The target was an F5/8 type C domain protein from Bacteroides, possibly a single domain of it: MKKYTRTYTYQAAHVGNESNGTRWMAAVTDSSPYITVDLKEMRNVGECQFYFTKPTEGHTWRLEKSVDGKHWQACAEEKKLQARSPHVAVGIGEARYLRLHILRGDAGLWEWKIYE

The starting binder was a nanobody (VHH) of 120 residues: QVQLQESGGGSVQAGGSLRLSCVASGSNFIVVIMDWYRQAPGKQRELVAGIFLRGNTFYGDFVKGRFTISRDNAKNTVYLQMDSLKPEDTAVYYCAARVRYTPFDSDDYWGHGTQVTVSS

Computed backbone of the complex, before any changes:
């Protein structure tokens, strides 16, 4: 089985959001922040780890996946406000694109680790 | 439902060693994070060490290389090897786990704690 470990540089998903290669942060006015990662090819994703810049107040989130970057399917969630970092998603499956929506908590991310 | 059972606590002299164990039991879950916390009387609970599903580890600053966390995924068991123990390590040690039942459902569990006492 092929193993895959990757840290991704973050891209702003909304106007006013920032990504600079060390972190991603949503603008303070963004009420629906998300970040998208292109894995560049189809991969069987087993685990994601999210390292938030301000973890202590906790976060809830939804992870979506896509093969074409246009049609999205929810594949993991954190519904309870969790402060323990990193946050972990498992059982994601086949995807080329991943999209993380920050539903509650400070929308800033140091690192997103992705494993097959 | 998951249950966490700690063992291995006890009394030792300063400079001694103890090995704590935590077993997660139940069915149809994945332990994504397993942590050891400690709490001394009158103090706040503090993270000692953690280990993730992929095996990467995390240690509180006060550990300074004296403790090592490891796991046996086949047994759903996590170990804390504590060496060079000091009287200030005296505390109740708690196992905690974040588990996932599905990609959409997670929960946190805590053990009842095990006493570690280090005398000079």
């Amino acid at each position: 089985m092929k193993k895959y470990t990757r840290t991704y540089t973050y891209q702003a998903a909304h106007v006013g959001n920032e990504s600079n290669g060390t972190r991603w942060m949503a603008a303070v006015t963004d009420s629906s922040p998300y970040i998208t990662v292109d894995l560049k090819e189809m991969r069987n994703v087993g685990e994601c780890q999210f390292y938030f810049t301000k973890p202590t107040e906790g976060h809830t989130w939804r992870l979506e996946k896509s093969v074409d970057g246009k049609h999205w399917q929810a594949c993991a969630e954190e519904k309870k406000l969790q402060a323990r970092s990193p946050h972990v998603a498992v059982g994601i499956g086949e995807a080329r694109y991943l999209r993380l929506h920050i539903l509650r908590g400070d929308a800033g991310l140091w690192e997103w680790k992705i494993y097959e | 439902q998951v249950q966490l059972q700690e063992s291995g606590g006890g009394s030792v002299q300063a400079g001694g060693s103890l090995r704590l164990s935590c077993v997660a039991s139940g069915s149809n879950f994945i332990v994504v994070i397993m942590d050891w916390y400690r709490q001394a009387p009158g103090k706040q609970r503090e993270l000692v060490a953690g280990i993730f599903l992929r095996g990467n580890t995390f240690y509180g600053d006060f550990v300074k290389g004296r403790f090592t966390i490891s796991r046996d995924n086949a047994k759903n068991t996590v170990y804390l090897q504590m060496d060079s123990l000091k009287p200030e390590d005296t505390a109740v040690y708690y196992c905690a786990a974040r588990v996932r039942y599905t990609p959409f459902d997670s929960d946190d569990y805590w053990g009842h704690g095990t006493q570690v006492t280090v005398s000079s």

The site combined exposed strands with charged loops. The nanobody's CDR3 ran along target residues A74 to K80, CDR1 met target R84 and V88, and CDR2 reached target P86, E47 and Y115. Residues are numbered sequentially along each chain, not by an antibody scheme. All interfaces were computer models, and the effects on binding were predicted from them rather than measured. Each mutant was made from the current lead, initially the starting nanobody.

The first mutant, F104→P, replaced a CDR3 ring that lay against target A74, C75, A76 and E77. Predicted binding was far weaker. No reliable bound arrangement emerged, perhaps because proline both covers less of the strand and constrains the loop's backbone.

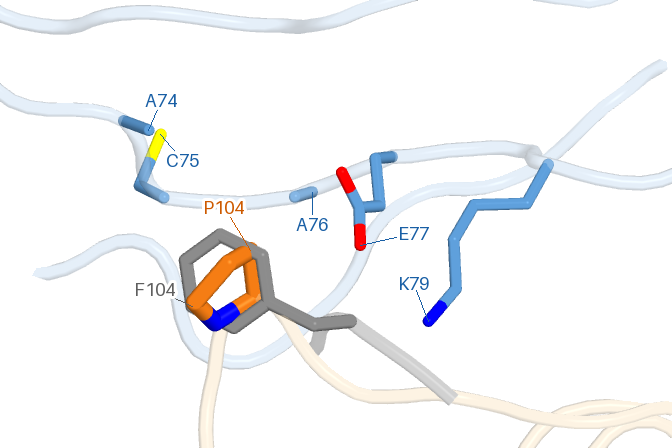
F104→P beside target A74 to E77, with the old side chain gray, the new one orange and target residues blue. Each close-up shows one of several predicted models, with close polar atoms joined by dashes; the text follows the consensus of the predictions, so the two can differ.

In CDR1, D35→Q neutralized an aspartate that formed a salt bridge with target R84. The modelled interaction got stronger, and the mutant became the current lead. Glutamine only grazed target S85, but binder F52 now met target Y51, while binder N56 and S106 gained hydrogen bonds to target Q49 and K80, respectively. The benefit may have come from this resettling of the interface.

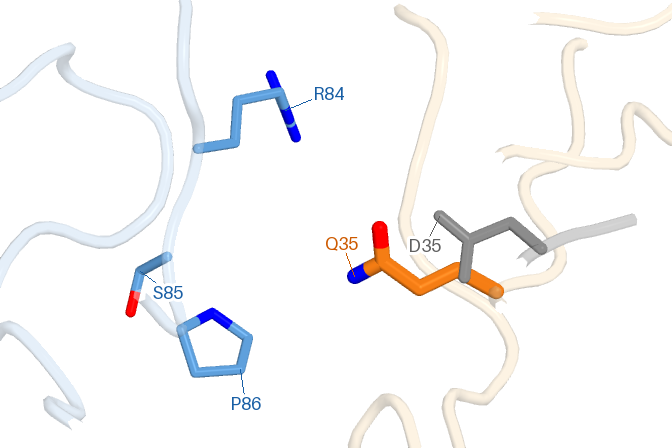
D35→Q near target R84, S85 and P86.

R98→L/R100→Y exchanged two CDR3 arginines. The first had hydrogen-bonded to the target backbone at R84 and P86; the second had done so at E77 and V88 while pairing with target E78. Predicted binding became much weaker. Leucine rested on target R84, and tyrosine touched target V90 and kept only the bond to V88. Lost polar contacts were a likely cause, though the pair did not separate the two positions.

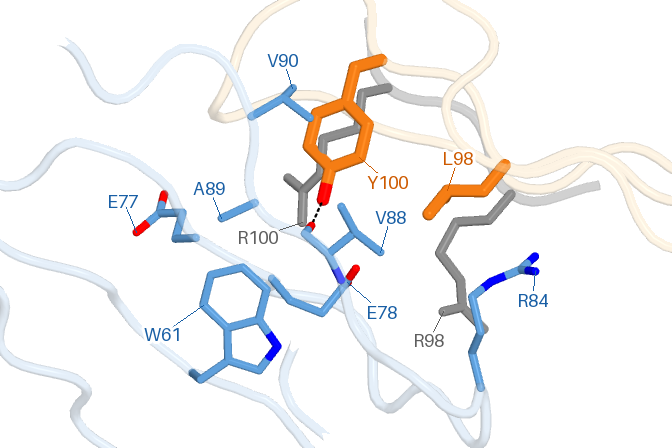
R98→L/R100→Y with target E77, E78, R84, V88 and V90.

In CDR2, G55→P/F58→L altered a glycine with no steady partner and a phenylalanine resting on target P86. The modelled interaction weakened. Proline found no partner either, and leucine scarcely reached target Y51. Reduced packing or a stiffer loop could have been responsible.

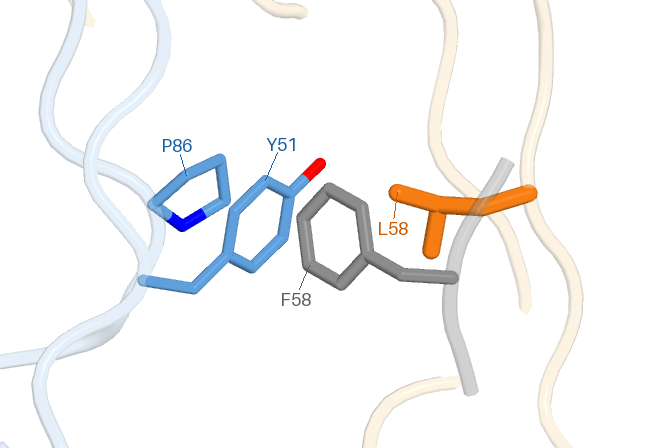
F58→L near target Y51 and P86.

P103→L changed a CDR3 proline that sat against target A76 and shared a backbone hydrogen bond with target E77. The result was far weaker predicted binding. Leucine kept the bond but leaned on target G91, and binder R100 lost its salt bridge to target E78. Proline probably held the loop in a shape suited to the strand.

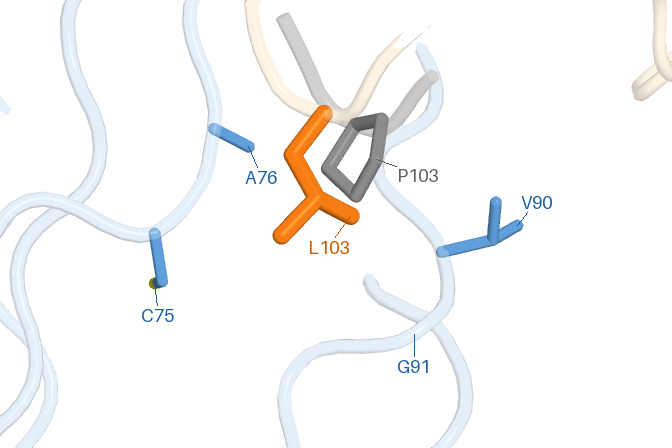
P103→L among target C75, A76, V90 and G91.

R54→M/R98→I removed a CDR2 arginine that paired with target E47, lay on Y115 and bonded to the E116 backbone, along with the CDR3 arginine bonded to target R84 and P86. Predicted binding was weaker. Methionine retained only the contact with target Y115, while isoleucine touched target Q82 and R84. Nonpolar packing apparently did not replace the polar interactions of one or both arginines.

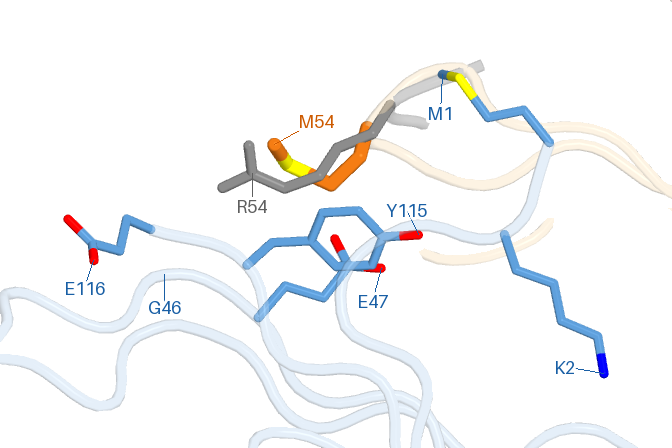
R54→M beside target E47, Y115 and E116.

G55→S/F104→L combined a change at the noncontacting CDR2 glycine with replacement of the ring covering target A74 to E77. The modelled interaction got much weaker. The nanobody could not be placed with confidence, so contacts could not show which substitution mattered.

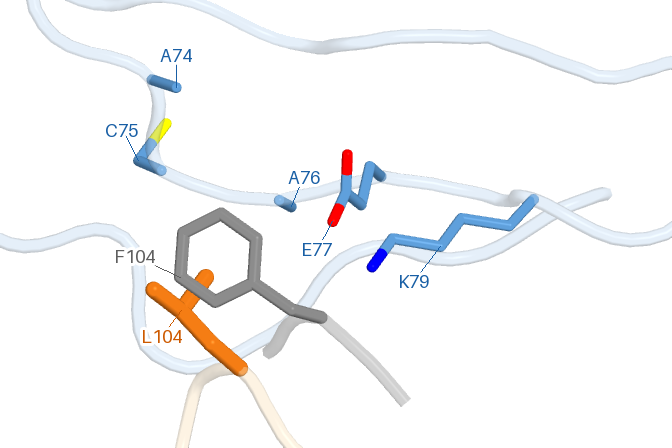
F104→L alongside target A74 to E77 and K79.

F58→V shortened the CDR2 side chain that rested on target P86. Predicted binding weakened sharply. Valine made no lasting contact, and nearby binder F52 and N56 lost their respective contacts with target Y51 and Q49. Aromatic rings pack well against proline, and valine was probably too short to support this patch.

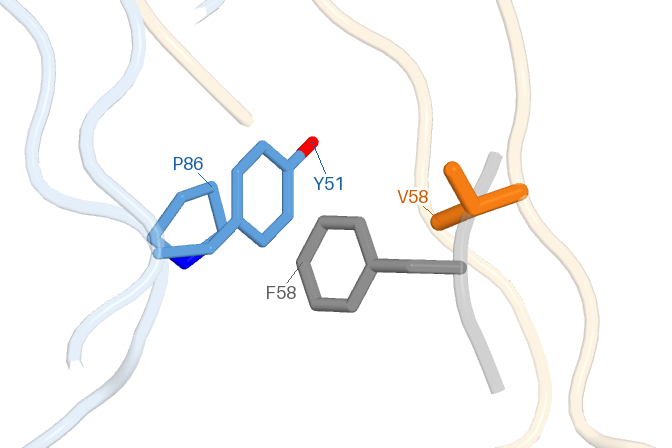
F58→V with target Y51 and P86.

D108→Y put a large aromatic group in place of a CDR3 aspartate that only brushed target Q82, A83 and R84. The modelled interaction became far weaker. No dependable complex was obtained; added bulk, or loss of negative charge near the target arginine, may have been the cause.

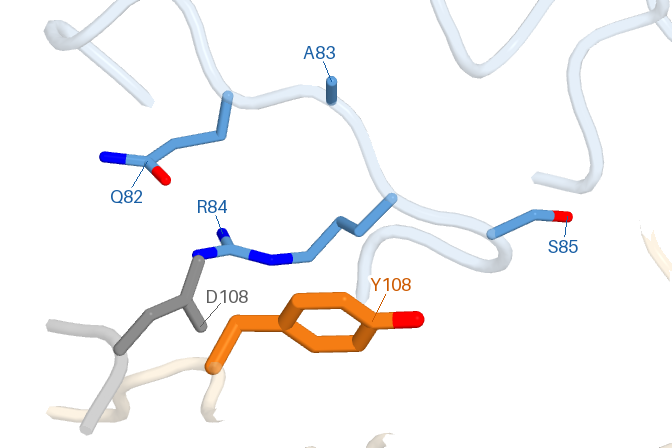
D108→Y near target Q82 to S85.

R100→N shortened the CDR3 residue linking target E78 with the backbone of E77 and V88. Predicted binding was much weaker. Asparagine merely skimmed target V90, and the salt bridge from binder D105 to target K79 also disappeared. The small amide seemed to lack both the reach and the charge for this site.

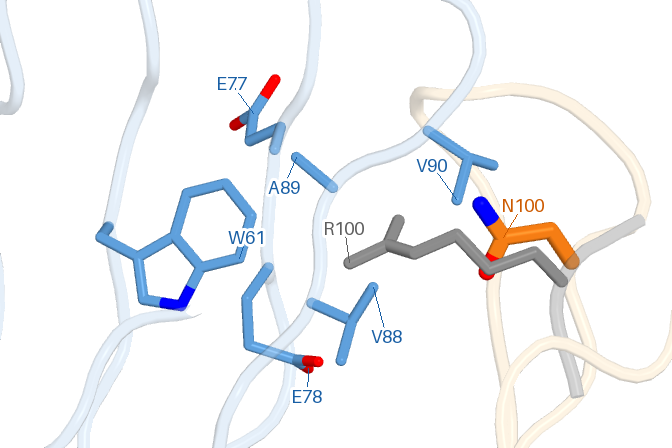
R100→N among target E77, E78, V88 and V90.

F52→L trimmed a CDR2 ring that contacted target Q49, Y51, P86 and V88. Predicted binding was stronger, and the substitution joined D35→Q in the current lead. Leucine kept target Q49 and P86, while binder Y37 gained a hydrogen bond to target R84. A smaller hydrophobic group may have fitted more comfortably, although the contacts alone did not explain the gain.

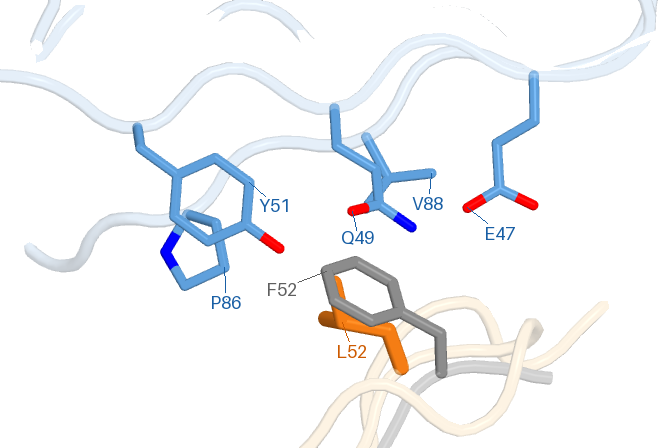
F52→L with target Q49, Y51, P86 and V88.

R100→Y, now made alone, replaced the arginine engaging target E77, E78 and V88. The modelled interaction got far weaker. Tyrosine bonded to the target V88 backbone and lay against V90, but lost E77 and E78. Binder R98 took over the salt bridge to target E78, suggesting that charge pairing was insufficient without the original arginine's geometry.

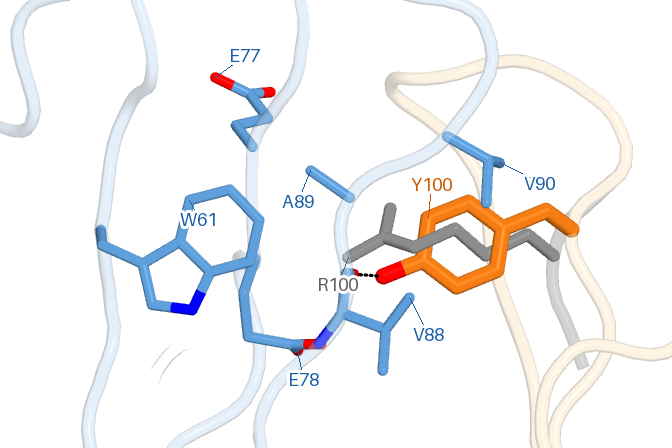
R100→Y beside target E77, E78, V88 and V90.

N56→Y enlarged a CDR2 residue that hydrogen-bonded to target Q49 and Y115. Weaker predicted binding followed. Tyrosine lost both bonds and made only glancing contact with target Y51 and K113, so the compact amide probably suited these polar partners better.

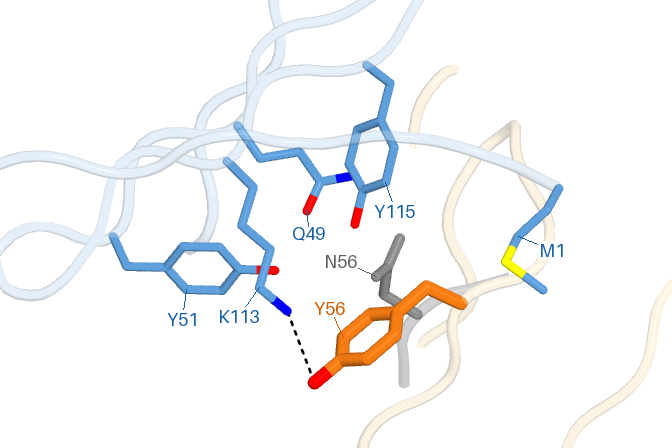
N56→Y near target Q49, Y51, K113 and Y115.

L52→F/R100→Y reverted the leucine touching target Q49 and P86 and again replaced the arginine at target E77, E78 and V88. Predicted binding was far weaker. Phenylalanine recovered target Y51 and V88, but tyrosine still lacked the links to E77 and E78. Given the earlier single mutant, losing the arginine was probably enough to explain the result.

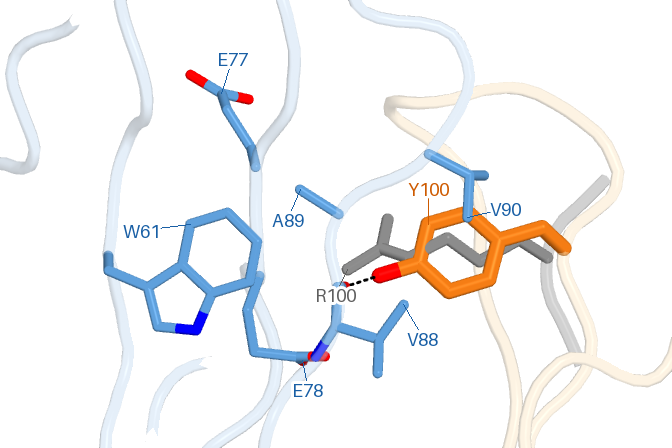
R100→Y with target W61, E77, E78 and V88 to V90.

I33→R/R98→L changed a CDR1 isoleucine lying on target V88 and a CDR3 arginine that by then bonded to target Q82. The modelled interaction was essentially unchanged, and the current lead was retained. The new arginine bonded to the target backbone at R84 and P86, while leucine hardly touched Q82. Those new bonds may have been offset by the lost contacts and by repulsion from target R84.

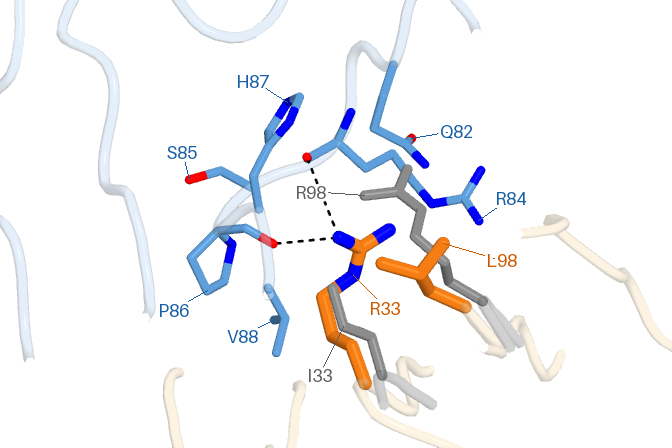
I33→R/R98→L around target Q82, R84, P86 and V88.

R100→E/F104→Y reversed the charge facing target E78 and added a hydroxyl to the ring on target A74 to E77. Predicted binding became much weaker. No trustworthy arrangement was found. Repulsion between the glutamates was a plausible cause, but the tyrosine's share remained unknown.

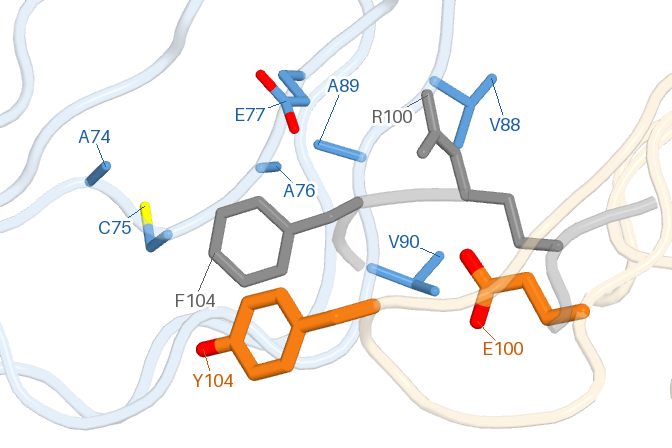
R100→E/F104→Y with target A74 to E77 and V88 to V90.

Q35→D/D108→E restored aspartate where glutamine had no steady contact and lengthened the acid that grazed target Q82. The modelled interaction got stronger, making this the current lead. Binder D35 again formed a salt bridge with target R84, binder I33 also met that arginine, and binder F58 gained target Y51; the new glutamate had no stable partner. The bridge may have helped, but its removal had earlier been favorable, so its value could depend on binder positions 52 or 108.

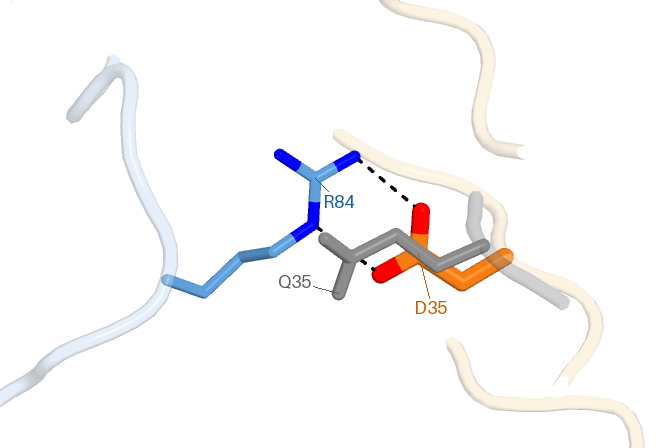
Q35→D beside target R84.

F104→L, on its own, replaced the ring spanning target A74 to E77. Predicted binding was weaker. Leucine still touched target C75, A76 and E77, but lost A74 and a backbone hydrogen bond to K79. It probably covered the strand less fully than the flat ring.

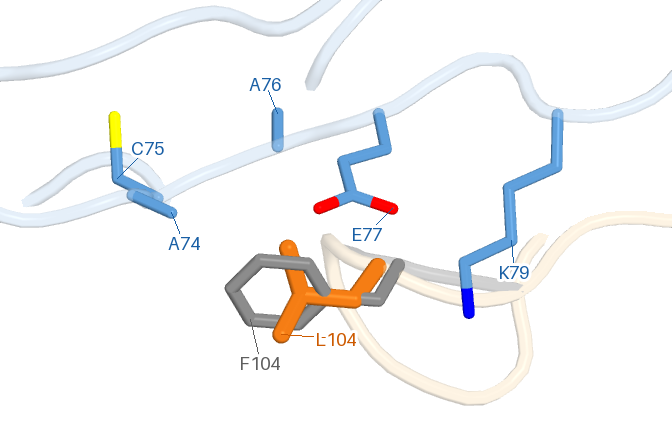
F104→L against target A74 to E77 and K79.

The best design carried F52→L/D108→E, with position 35 back at aspartate. Its interface was modelled with confidence, and its predicted binding was far stronger than that of the starting nanobody: QVQLQESGGGSVQAGGSLRLSCVASGSNFIVVIMDWYRQAPGKQRELVAGILLRGNTFYGDFVKGRFTISRDNAKNTVYLQMDSLKPEDTAVYYCAARVRYTPFDSDEYWGHGTQVTVSS

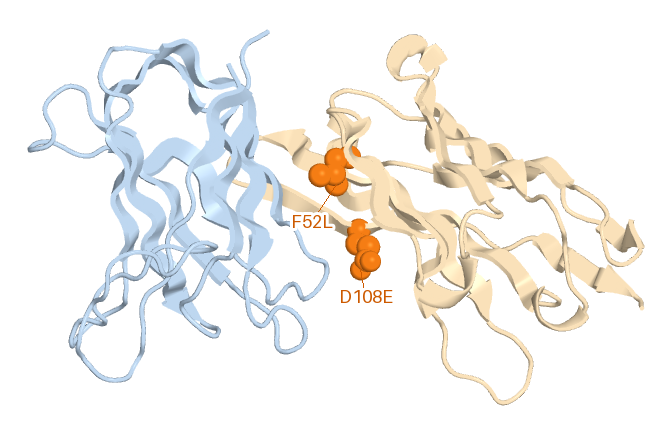
The final complex, with the target pale blue, the binder pale orange and the side chains from F52→L/D108→E as orange spheres.

The predictions favored a binder whose CDR3 closely followed target A74 to K79. This called for arginine at binder position 100 to join target E78 to the backbone of two strands, proline at 103 beside target A76, and phenylalanine at 104 for broad packing. In CDR2, they favored leucine at 52 and phenylalanine at 58 around target P86, with a small amide at 56 for target Q49. The best design also kept binder R54, D35 and D105 opposite target E47, R84 and K79, respectively, although no mutant isolated a benefit from these charge pairs.

The changes to avoid were replacing binder R100 or P103, shrinking the rings at 58 and 104, and putting tyrosine at 56 or 108; an acid of either length was accommodated at 108. Overall, the predictions favored well-placed polar groups and closely sized hydrophobic side chains over simply touching more of the target.